The site on this target, a transcriptional regulator from Actinomycetes, posed a mixed chemical problem. Phenylalanine, isoleucine and valine side chains and a proline-rich loop offered nonpolar surface, but arginines and a glutamate lay among them. A binder had to cover the greasy patches while leaving the charged groups with either water or a partner.

Target sequence: MTKRRYTCGLDAAIAVMGGKWKGLILFSLGDGPLRFGELGRTVSGISERILILQLREMEASGLVHREVHPQVPPKVEYSLTAFGRSLNDALAPLGEWGEEHLERIEAIP

Starting design, an 88-residue minibinder: GEEEKRKVKAVALEVLEEFREELSRGMTKKEADELEYKLHERFFKEAKKRGLSIDLETYGEIALGFEIILYVLVEKKEEEEAEEEENQ

Structure prediction before any mutation:
């Protein structure tokens, strides 16, 4: 048997998530496909440069799908893959925990 | 091929230069939507005039580029309006 890359499932999940941006992007896509500008408006505080990089990484990780609709004018939309949706669903209890403790969290110095 | 893609992207850049004045300042979302349509209209007219074929991947890259530029300009306008409101 060879060495394992991750200590546990949590370690692996955190590695896929990275920072806060991927989770927020997944959450934003939960209700359907969005264009780049719509994502930028929904994910508060993200710069266009960071959003570009995050979406590229998430495409490469298989979390989101980029679709080009050949209408006039064209529309480029991002959506969750099955893998991305499964991760987003797994994050829902964490989001609920955050909402439940929001006042306490906001009071942290 | 790669040469055709390069020519198509060059047309997109020329179209952006054509709208240099409009793209030099912030704009409202409505103005951005109208300009997005104009950018694509001019792009297709010019590409067709040059006899270029556009594959879907390249088209998507150009469309995304236009959208990002317009998003930045809408954000710029919104920032300017927020600053004016603070200074009243």
């Amino acid at each position: 048997m060879t060495k394992r890359r991750y200590t546990c499932g949590l370690d692996a999940a955190i590695a896929v998530m990275g920072g806060k941006w991927k989770g927020l992007i997944l959450f934003s896509l939960g209700d359907g496909p969005l264009r780049f500008g719509e994502l930028g408006r929904t994910v508060s505080g993200i710069s266009e440069r960071i959003l570009i990089l995050q979406l590229r990484e998430m495409e490469a990780s298989g979390l989101v799908h980029r679709e080009v609709h050949p209408q006039v004018p064209p529309k480029v939309e991002y959506s969750l893959t099955a893998f991305g949706r499964s991760l987003n669903d797994a994050l829902a209890p964490l989001g609920e925990w955050g909402e439940e403790h929001l006042e306490r969290i906001e009071a942290i110095p | 091929g790669e040469e055709e893609k390069r020519k198509v992207k060059a047309v997109a850049l020329e179209v952006l230069e054509e709208f240099r004045e409009e793209l030099s300042r912030g704009m409202t979302k409505k103005e951005a939507d109208e300009l997005e349509y104009k950018l694509h209209e001019r792009f297709f007219k010019e590409a067709k005039k040059r006899g270029l074929s556009i594959d879907l991947e390249t088209y998507g890259e150009i469309a995304l580029g236009f959208e990002i530029i317009l998003y930045v300009l809408v954000e710029k306008k919104e920032e300017e309006e927020a600053e004016e409101e603070e200074n009243q």

All structures here were computed, and every effect on binding is a prediction rather than a measurement. The starting binder laid helix 3 across the site, with further contacts from helix 2. Each design made one change to the incumbent, the best design up to that point, and was compared with it.

## Design 1: L64W

Binder L64, in helix 3, rested against target F36 and was changed to tryptophan. The change was predicted to destabilize the complex severely and was dropped. The binder could not be placed reliably, so there were no new contacts to read. The indole was probably too large for the space beside F36.

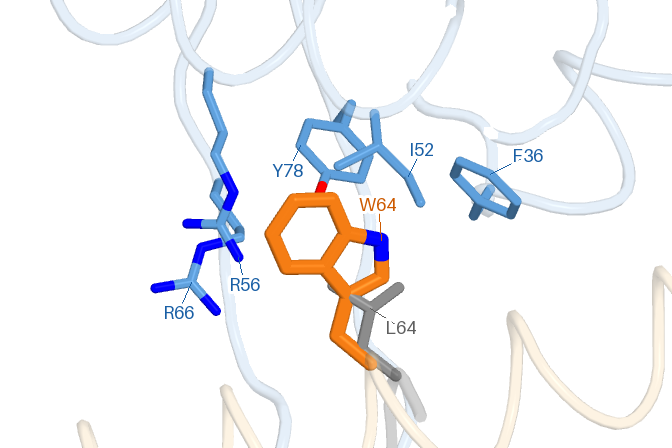
Binder L64W, with the old side chain in gray, the new one in orange, and target F36, I52, R56, R66 and Y78 in blue. Throughout, dashed lines are the polar contacts of just the one model drawn; the text follows the consensus of the predictions, so the two can differ.

## Design 2: A63V

Valine replaced binder A63, whose methyl group met target P74. This design ranked lower than the start, which remained the incumbent. Its position on the target was uncertain. A branched side chain may have crowded the proline ring, and valine also suits a helix less well than alanine.

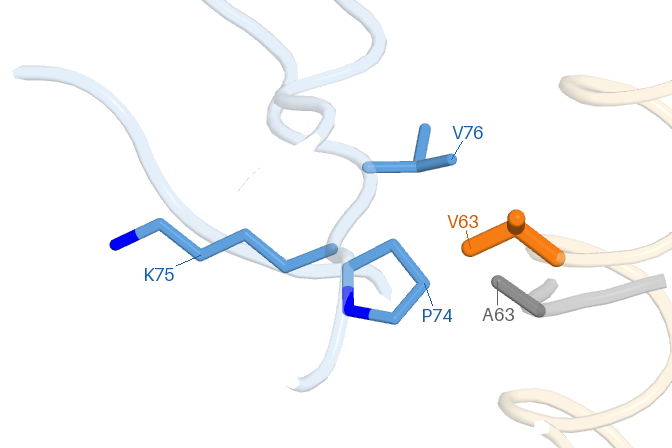
Binder A63V beside target P74, K75 and V76.

## Design 3: E67R

Binder E67 lay against target R35, formed a salt bridge with it, and hydrogen-bonded to the backbone of target F36 and G37. With arginine there, the design was far less likely to bind, by the model, and was set aside. No dependable arrangement emerged. Arginine cannot accept hydrogen bonds from backbone amides as a carboxylate does, and it would presumably repel R35.

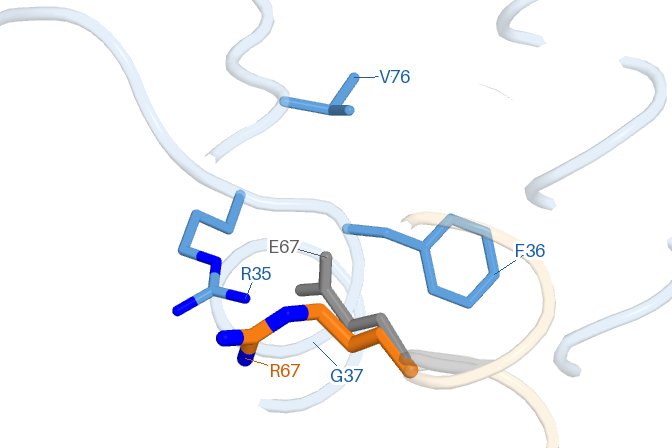
Binder E67R, laid onto the earlier design's pose, with target R35, F36, G37 and V76.

## Design 4: E75K

Binder E75, farther along helix 3, formed a salt bridge with target R41 and was changed to lysine. The design was predicted to bind more tightly and became the incumbent. K75 only grazed target I46 and E48, so direct contacts did not explain the gain. Swapping a negative charge for a positive one near E48 may have eased repulsion.

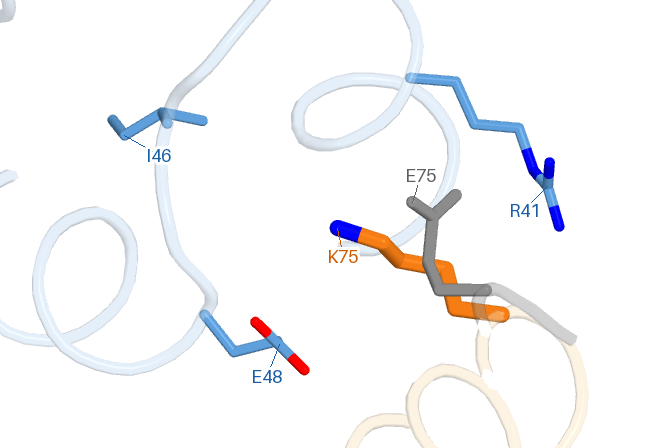
Binder E75K with target R41, I46 and E48.

## Design 5: L64F

On the E75K background, phenylalanine replaced binder L64, the neighbor of target F36. The design ranked far lower and was discarded. As with tryptophan, the model gave no trustworthy placement. The two results suggested a space that accommodated leucine but not a rigid aromatic ring.

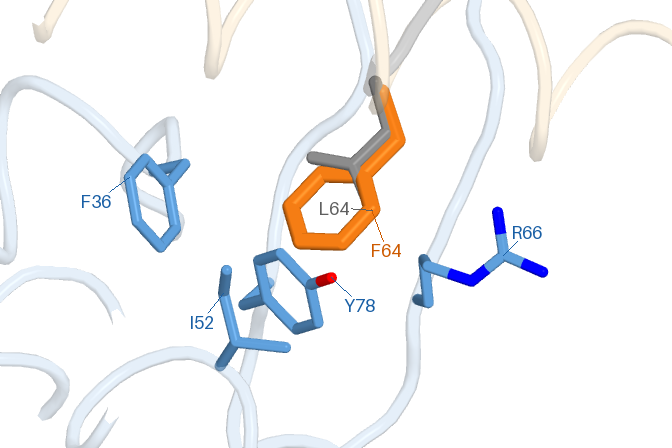
Binder L64F among target F36, I52, R66 and Y78.

## Design 6: L56F

Binder L56, early in helix 3, leaned on V68 in a target strand and was changed to phenylalanine. The change was predicted to be harmful, so leucine stayed. The bound geometry was unresolved, leaving only the inference that the larger ring fitted poorly against the strand.

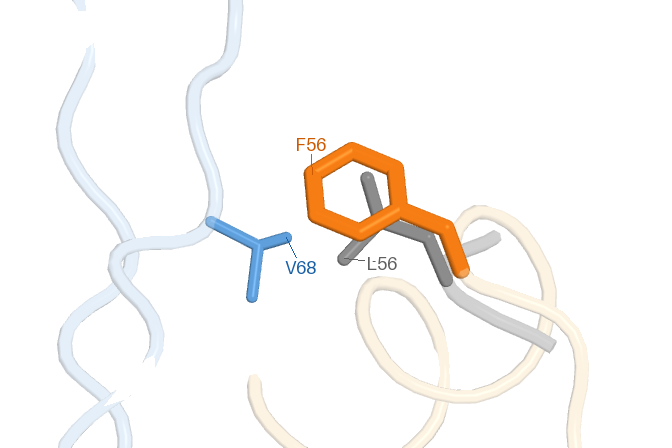
Binder L56F next to target V68.

## Design 7: I68L

Binder I68 sat against target F36 and I52 and was changed to its isomer, leucine. The design was predicted to bind much more weakly, and the incumbent stood. The model settled on no reliable complex. Since size and hydrophobicity were essentially unchanged, the likely cause was shape: leucine branches one carbon farther from the backbone.

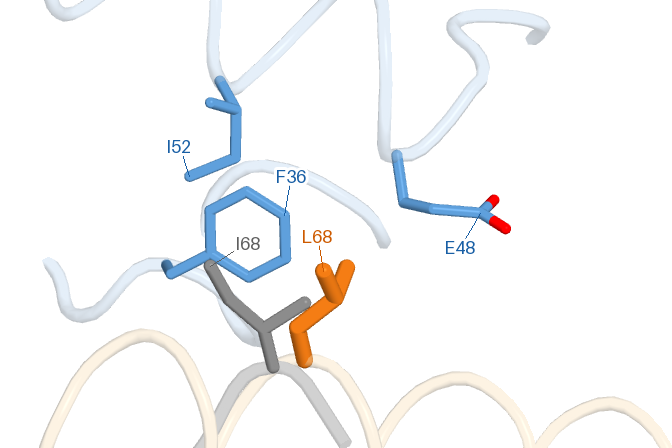
Binder I68L with target F36, E48 and I52.

## Design 8: G1S

Serine replaced binder G1, a terminal loop residue with no lasting contact with the target. The ranking was about the same, and the change was not carried forward. Serine also found no consistent partner, which fitted a position outside the interface.

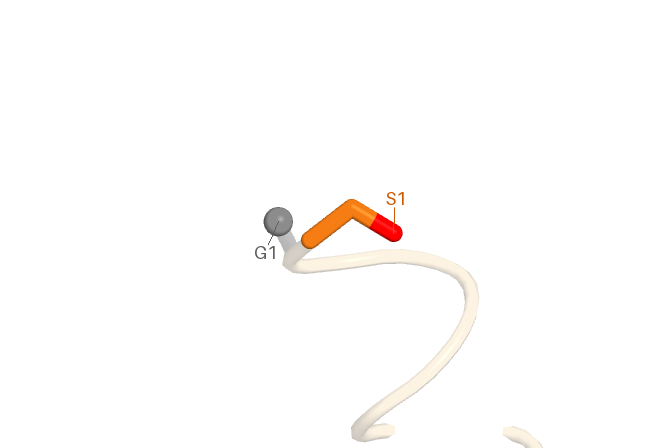
Binder G1S, with no target residue close enough to be drawn.

## Design 9: I68V

Binder I68, in contact with target F36 and I52, was shortened to valine. The change was predicted to be harmless but offered no clear gain, so isoleucine stayed. Valine reached both of the same target residues. Isoleucine and valine branch at the beta carbon and leucine does not, so the branch point seemed to matter more than the extra carbon.

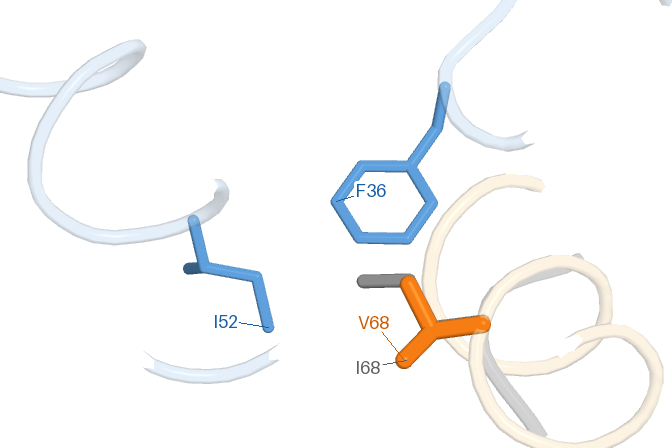
Binder I68V facing target F36 and I52.

## Design 10: E61D

Binder E61, in helix 3, only brushed target R66 and was changed to aspartate. This was predicted to stabilize the complex, and it joined E75K in the incumbent. D61 formed a salt bridge with R66, and elsewhere binder K75 gained one with target E48. The shorter, less flexible side chain probably held its carboxylate in a better position for the arginine.

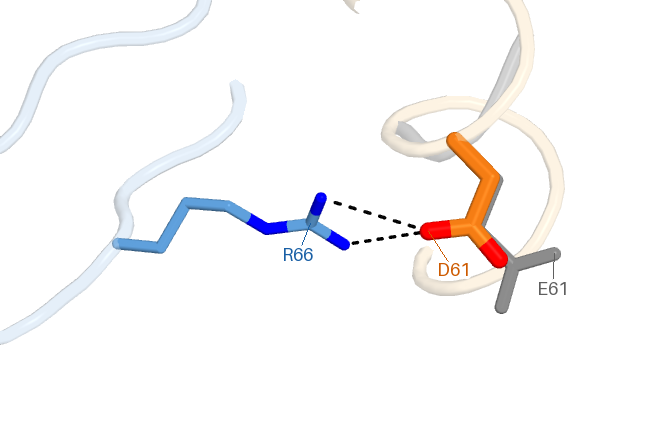
Binder E61D opposite target R66.

## Design 11: Y59L

Binder Y59 lay against target P70 and P74 and hydrogen-bonded to the backbone of target Q71. With leucine in its place, the design was predicted to bind far more tightly and became the incumbent.

L59 kept the proline contacts without the hydrogen bond. Elsewhere, binder F44 came against target P74, binder E57 gained a backbone hydrogen bond to target R66, and binder E67 recovered the bond to the backbone of target G37 seen in the starting design. Binder E36 lost its contact with target P73. A smaller nonpolar side chain may have let the binder seat better across the site, outweighing what was lost.

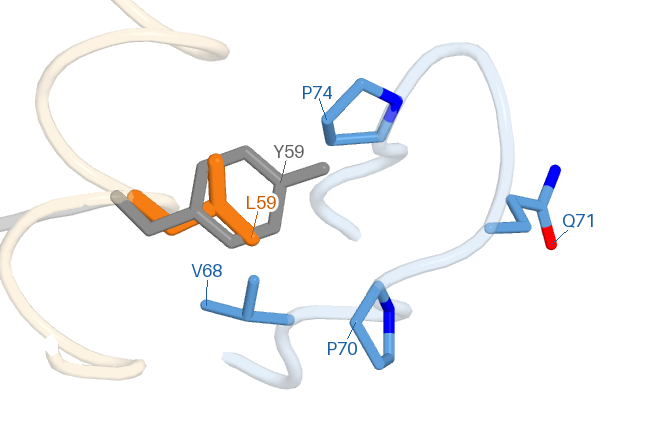
Binder Y59L with target V68, P70, Q71 and P74.

## Design 12: H40F

Binder H40, in helix 2, rested on target P73 and P74 and was changed to phenylalanine. Predicted binding was essentially unchanged, and histidine was retained. F40 covered the same prolines, and binder E36 regained contact with P73. The position apparently had no particular need for histidine's nitrogens.

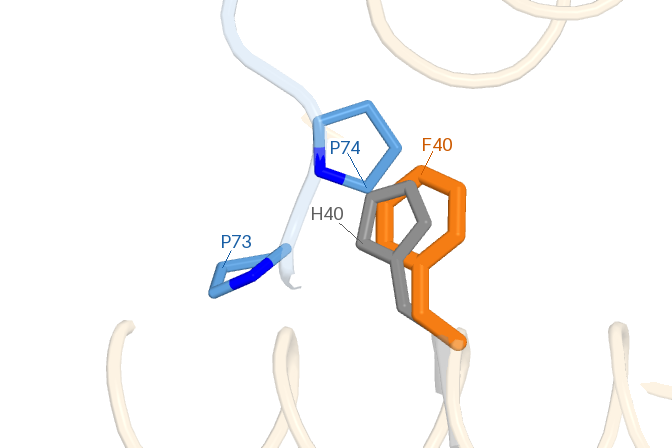
Binder H40F beside target P73 and P74.

## Design 13: E67Q

Glutamine replaced binder E67, the salt-bridge partner of target R35 and a hydrogen-bond acceptor for the backbone of target F36 and G37. By the model, this design was less likely to bind, and it was not kept. Q67 made only glancing contact with target R35, F36, P74, K75 and V76. Glutamine has nearly the shape of glutamate, so the missing charge was the likely cause, consistent with the larger penalty when arginine reversed it.

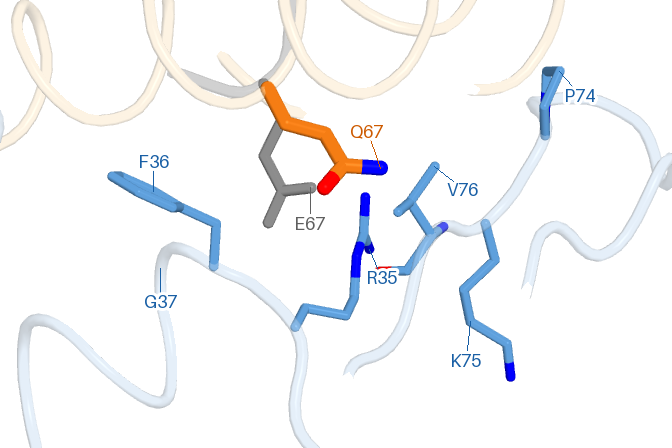
Binder E67Q with target R35, F36, G37, P74, K75 and V76.

## Design 14: E36D

Binder E36, in helix 2, formed a salt bridge with target R35 and was shortened to aspartate. The design ranked about level with the incumbent, which stayed. D36 lost the bridge and just skimmed target P73. That ion pair probably contributed little, perhaps because R35 also paired with binder E67.

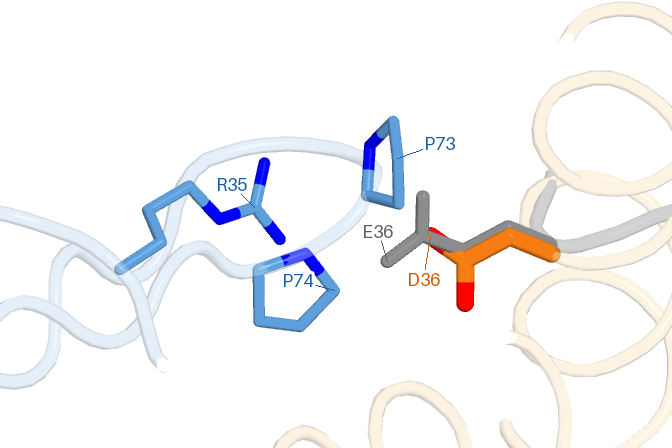
Binder E36D near target R35, P73 and P74.

## Design 15: L59K

Binder L59, nestled against target P70 and P74, was changed to lysine. The change was predicted to destabilize the complex, and leucine remained. K59 held no persistent contact with the target. Its charged tip presumably favored water over the prolines, which both leucine and tyrosine had covered.

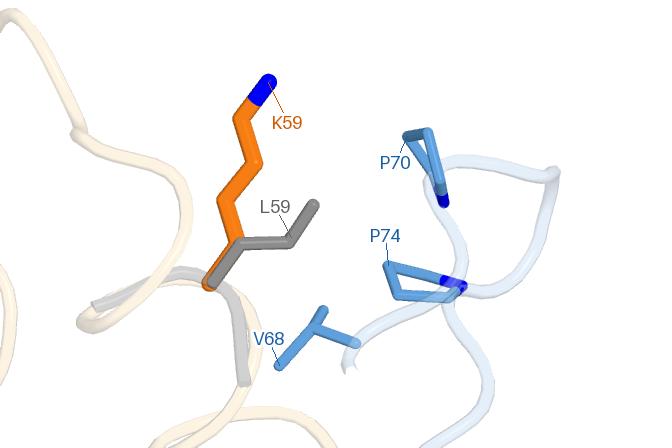
Binder L59K with target V68, P70 and P74.

## Design 16: H40W

Tryptophan replaced binder H40, which lay on target P73 and P74. The change was predicted to be neutral and was not adopted. W40 touched the same prolines. With histidine, phenylalanine and tryptophan ranking alike, the position seemed to have room for a larger ring but nothing to gain from one.

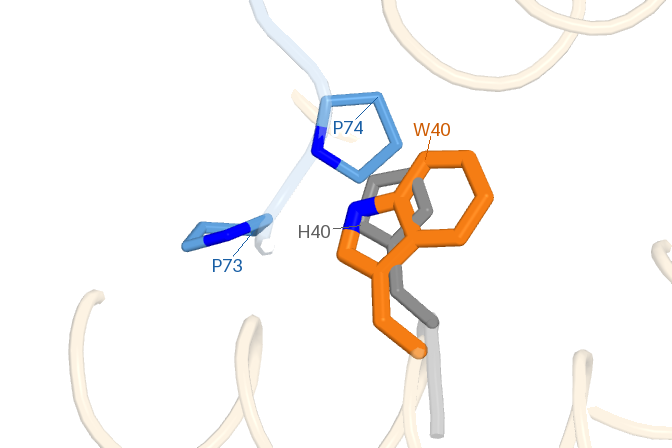
Binder H40W alongside target P73 and P74.

## Design 17: G60Y

Binder G60, in helix 3, made only faint contact with target R66, V68 and V76 and was changed to tyrosine. The design ranked far lower, leaving the incumbent in place. Y60 pressed against target R66, E67 and V68. However, binder L56 and L59 both lost contact with target P70, and binder E57 lost its backbone hydrogen bond to R66. The ring probably acted as a wedge, making its own contacts while lifting its neighbors away.

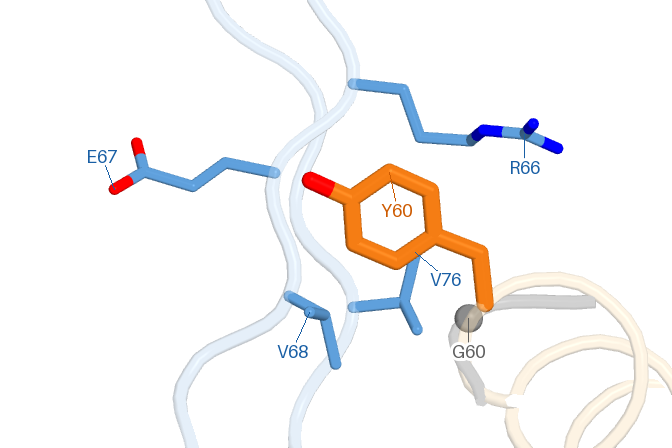
Binder G60Y with target R66, E67, V68 and V76.

## The final design

The best overall was design 11, which carried E75K, E61D and Y59L. It ranked far higher than the start, and its interface was predicted with confidence.

Final sequence: GEEEKRKVKAVALEVLEEFREELSRGMTKKEADELEYKLHERFFKEAKKRGLSIDLETLGDIALGFEIILYVLVKKKEEEEAEEEENQ

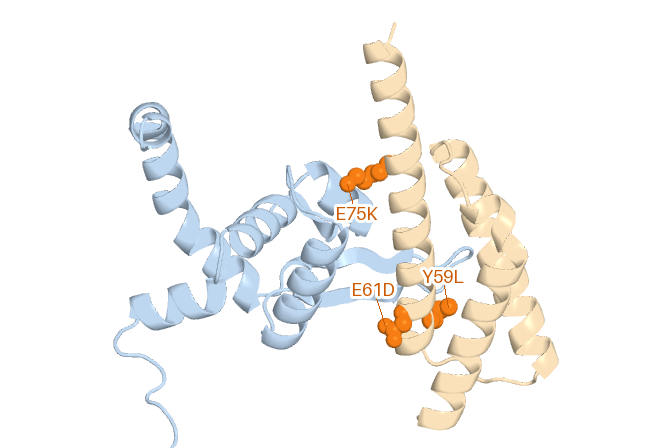
The whole final complex, with the target in pale blue, the binder in pale orange, and the side chains that differ from the start as orange spheres.

## What this target wants from a binder

The predictions favored a closely fitted nonpolar face on binder helix 3. Against target F36, that meant leucine at binder position 64 and a beta-branched residue, isoleucine or valine, at 68. Toward the target's strand and proline loop, it meant leucines at binder positions 56 and 59, glycine at 60 and alanine at 63. Binder position 40 accepted each ring tried.

Among the charges, the predictions favored glutamate at binder position 67, where it engaged both target R35 and the adjacent backbone. They also favored aspartate at 61, opposite target R66, and lysine at 75, near target E48. The salt bridge from binder E36 appeared dispensable. Binder F44, E57, Y71, V72 and E78 also contacted the target but were never varied, so their requirements remained untested.

By the model, the things to avoid in the binder were aromatic rings at 56, 60 and 64, added bulk at 63, leucine at 68, lysine at 59, and loss or reversal of the negative charge at 67.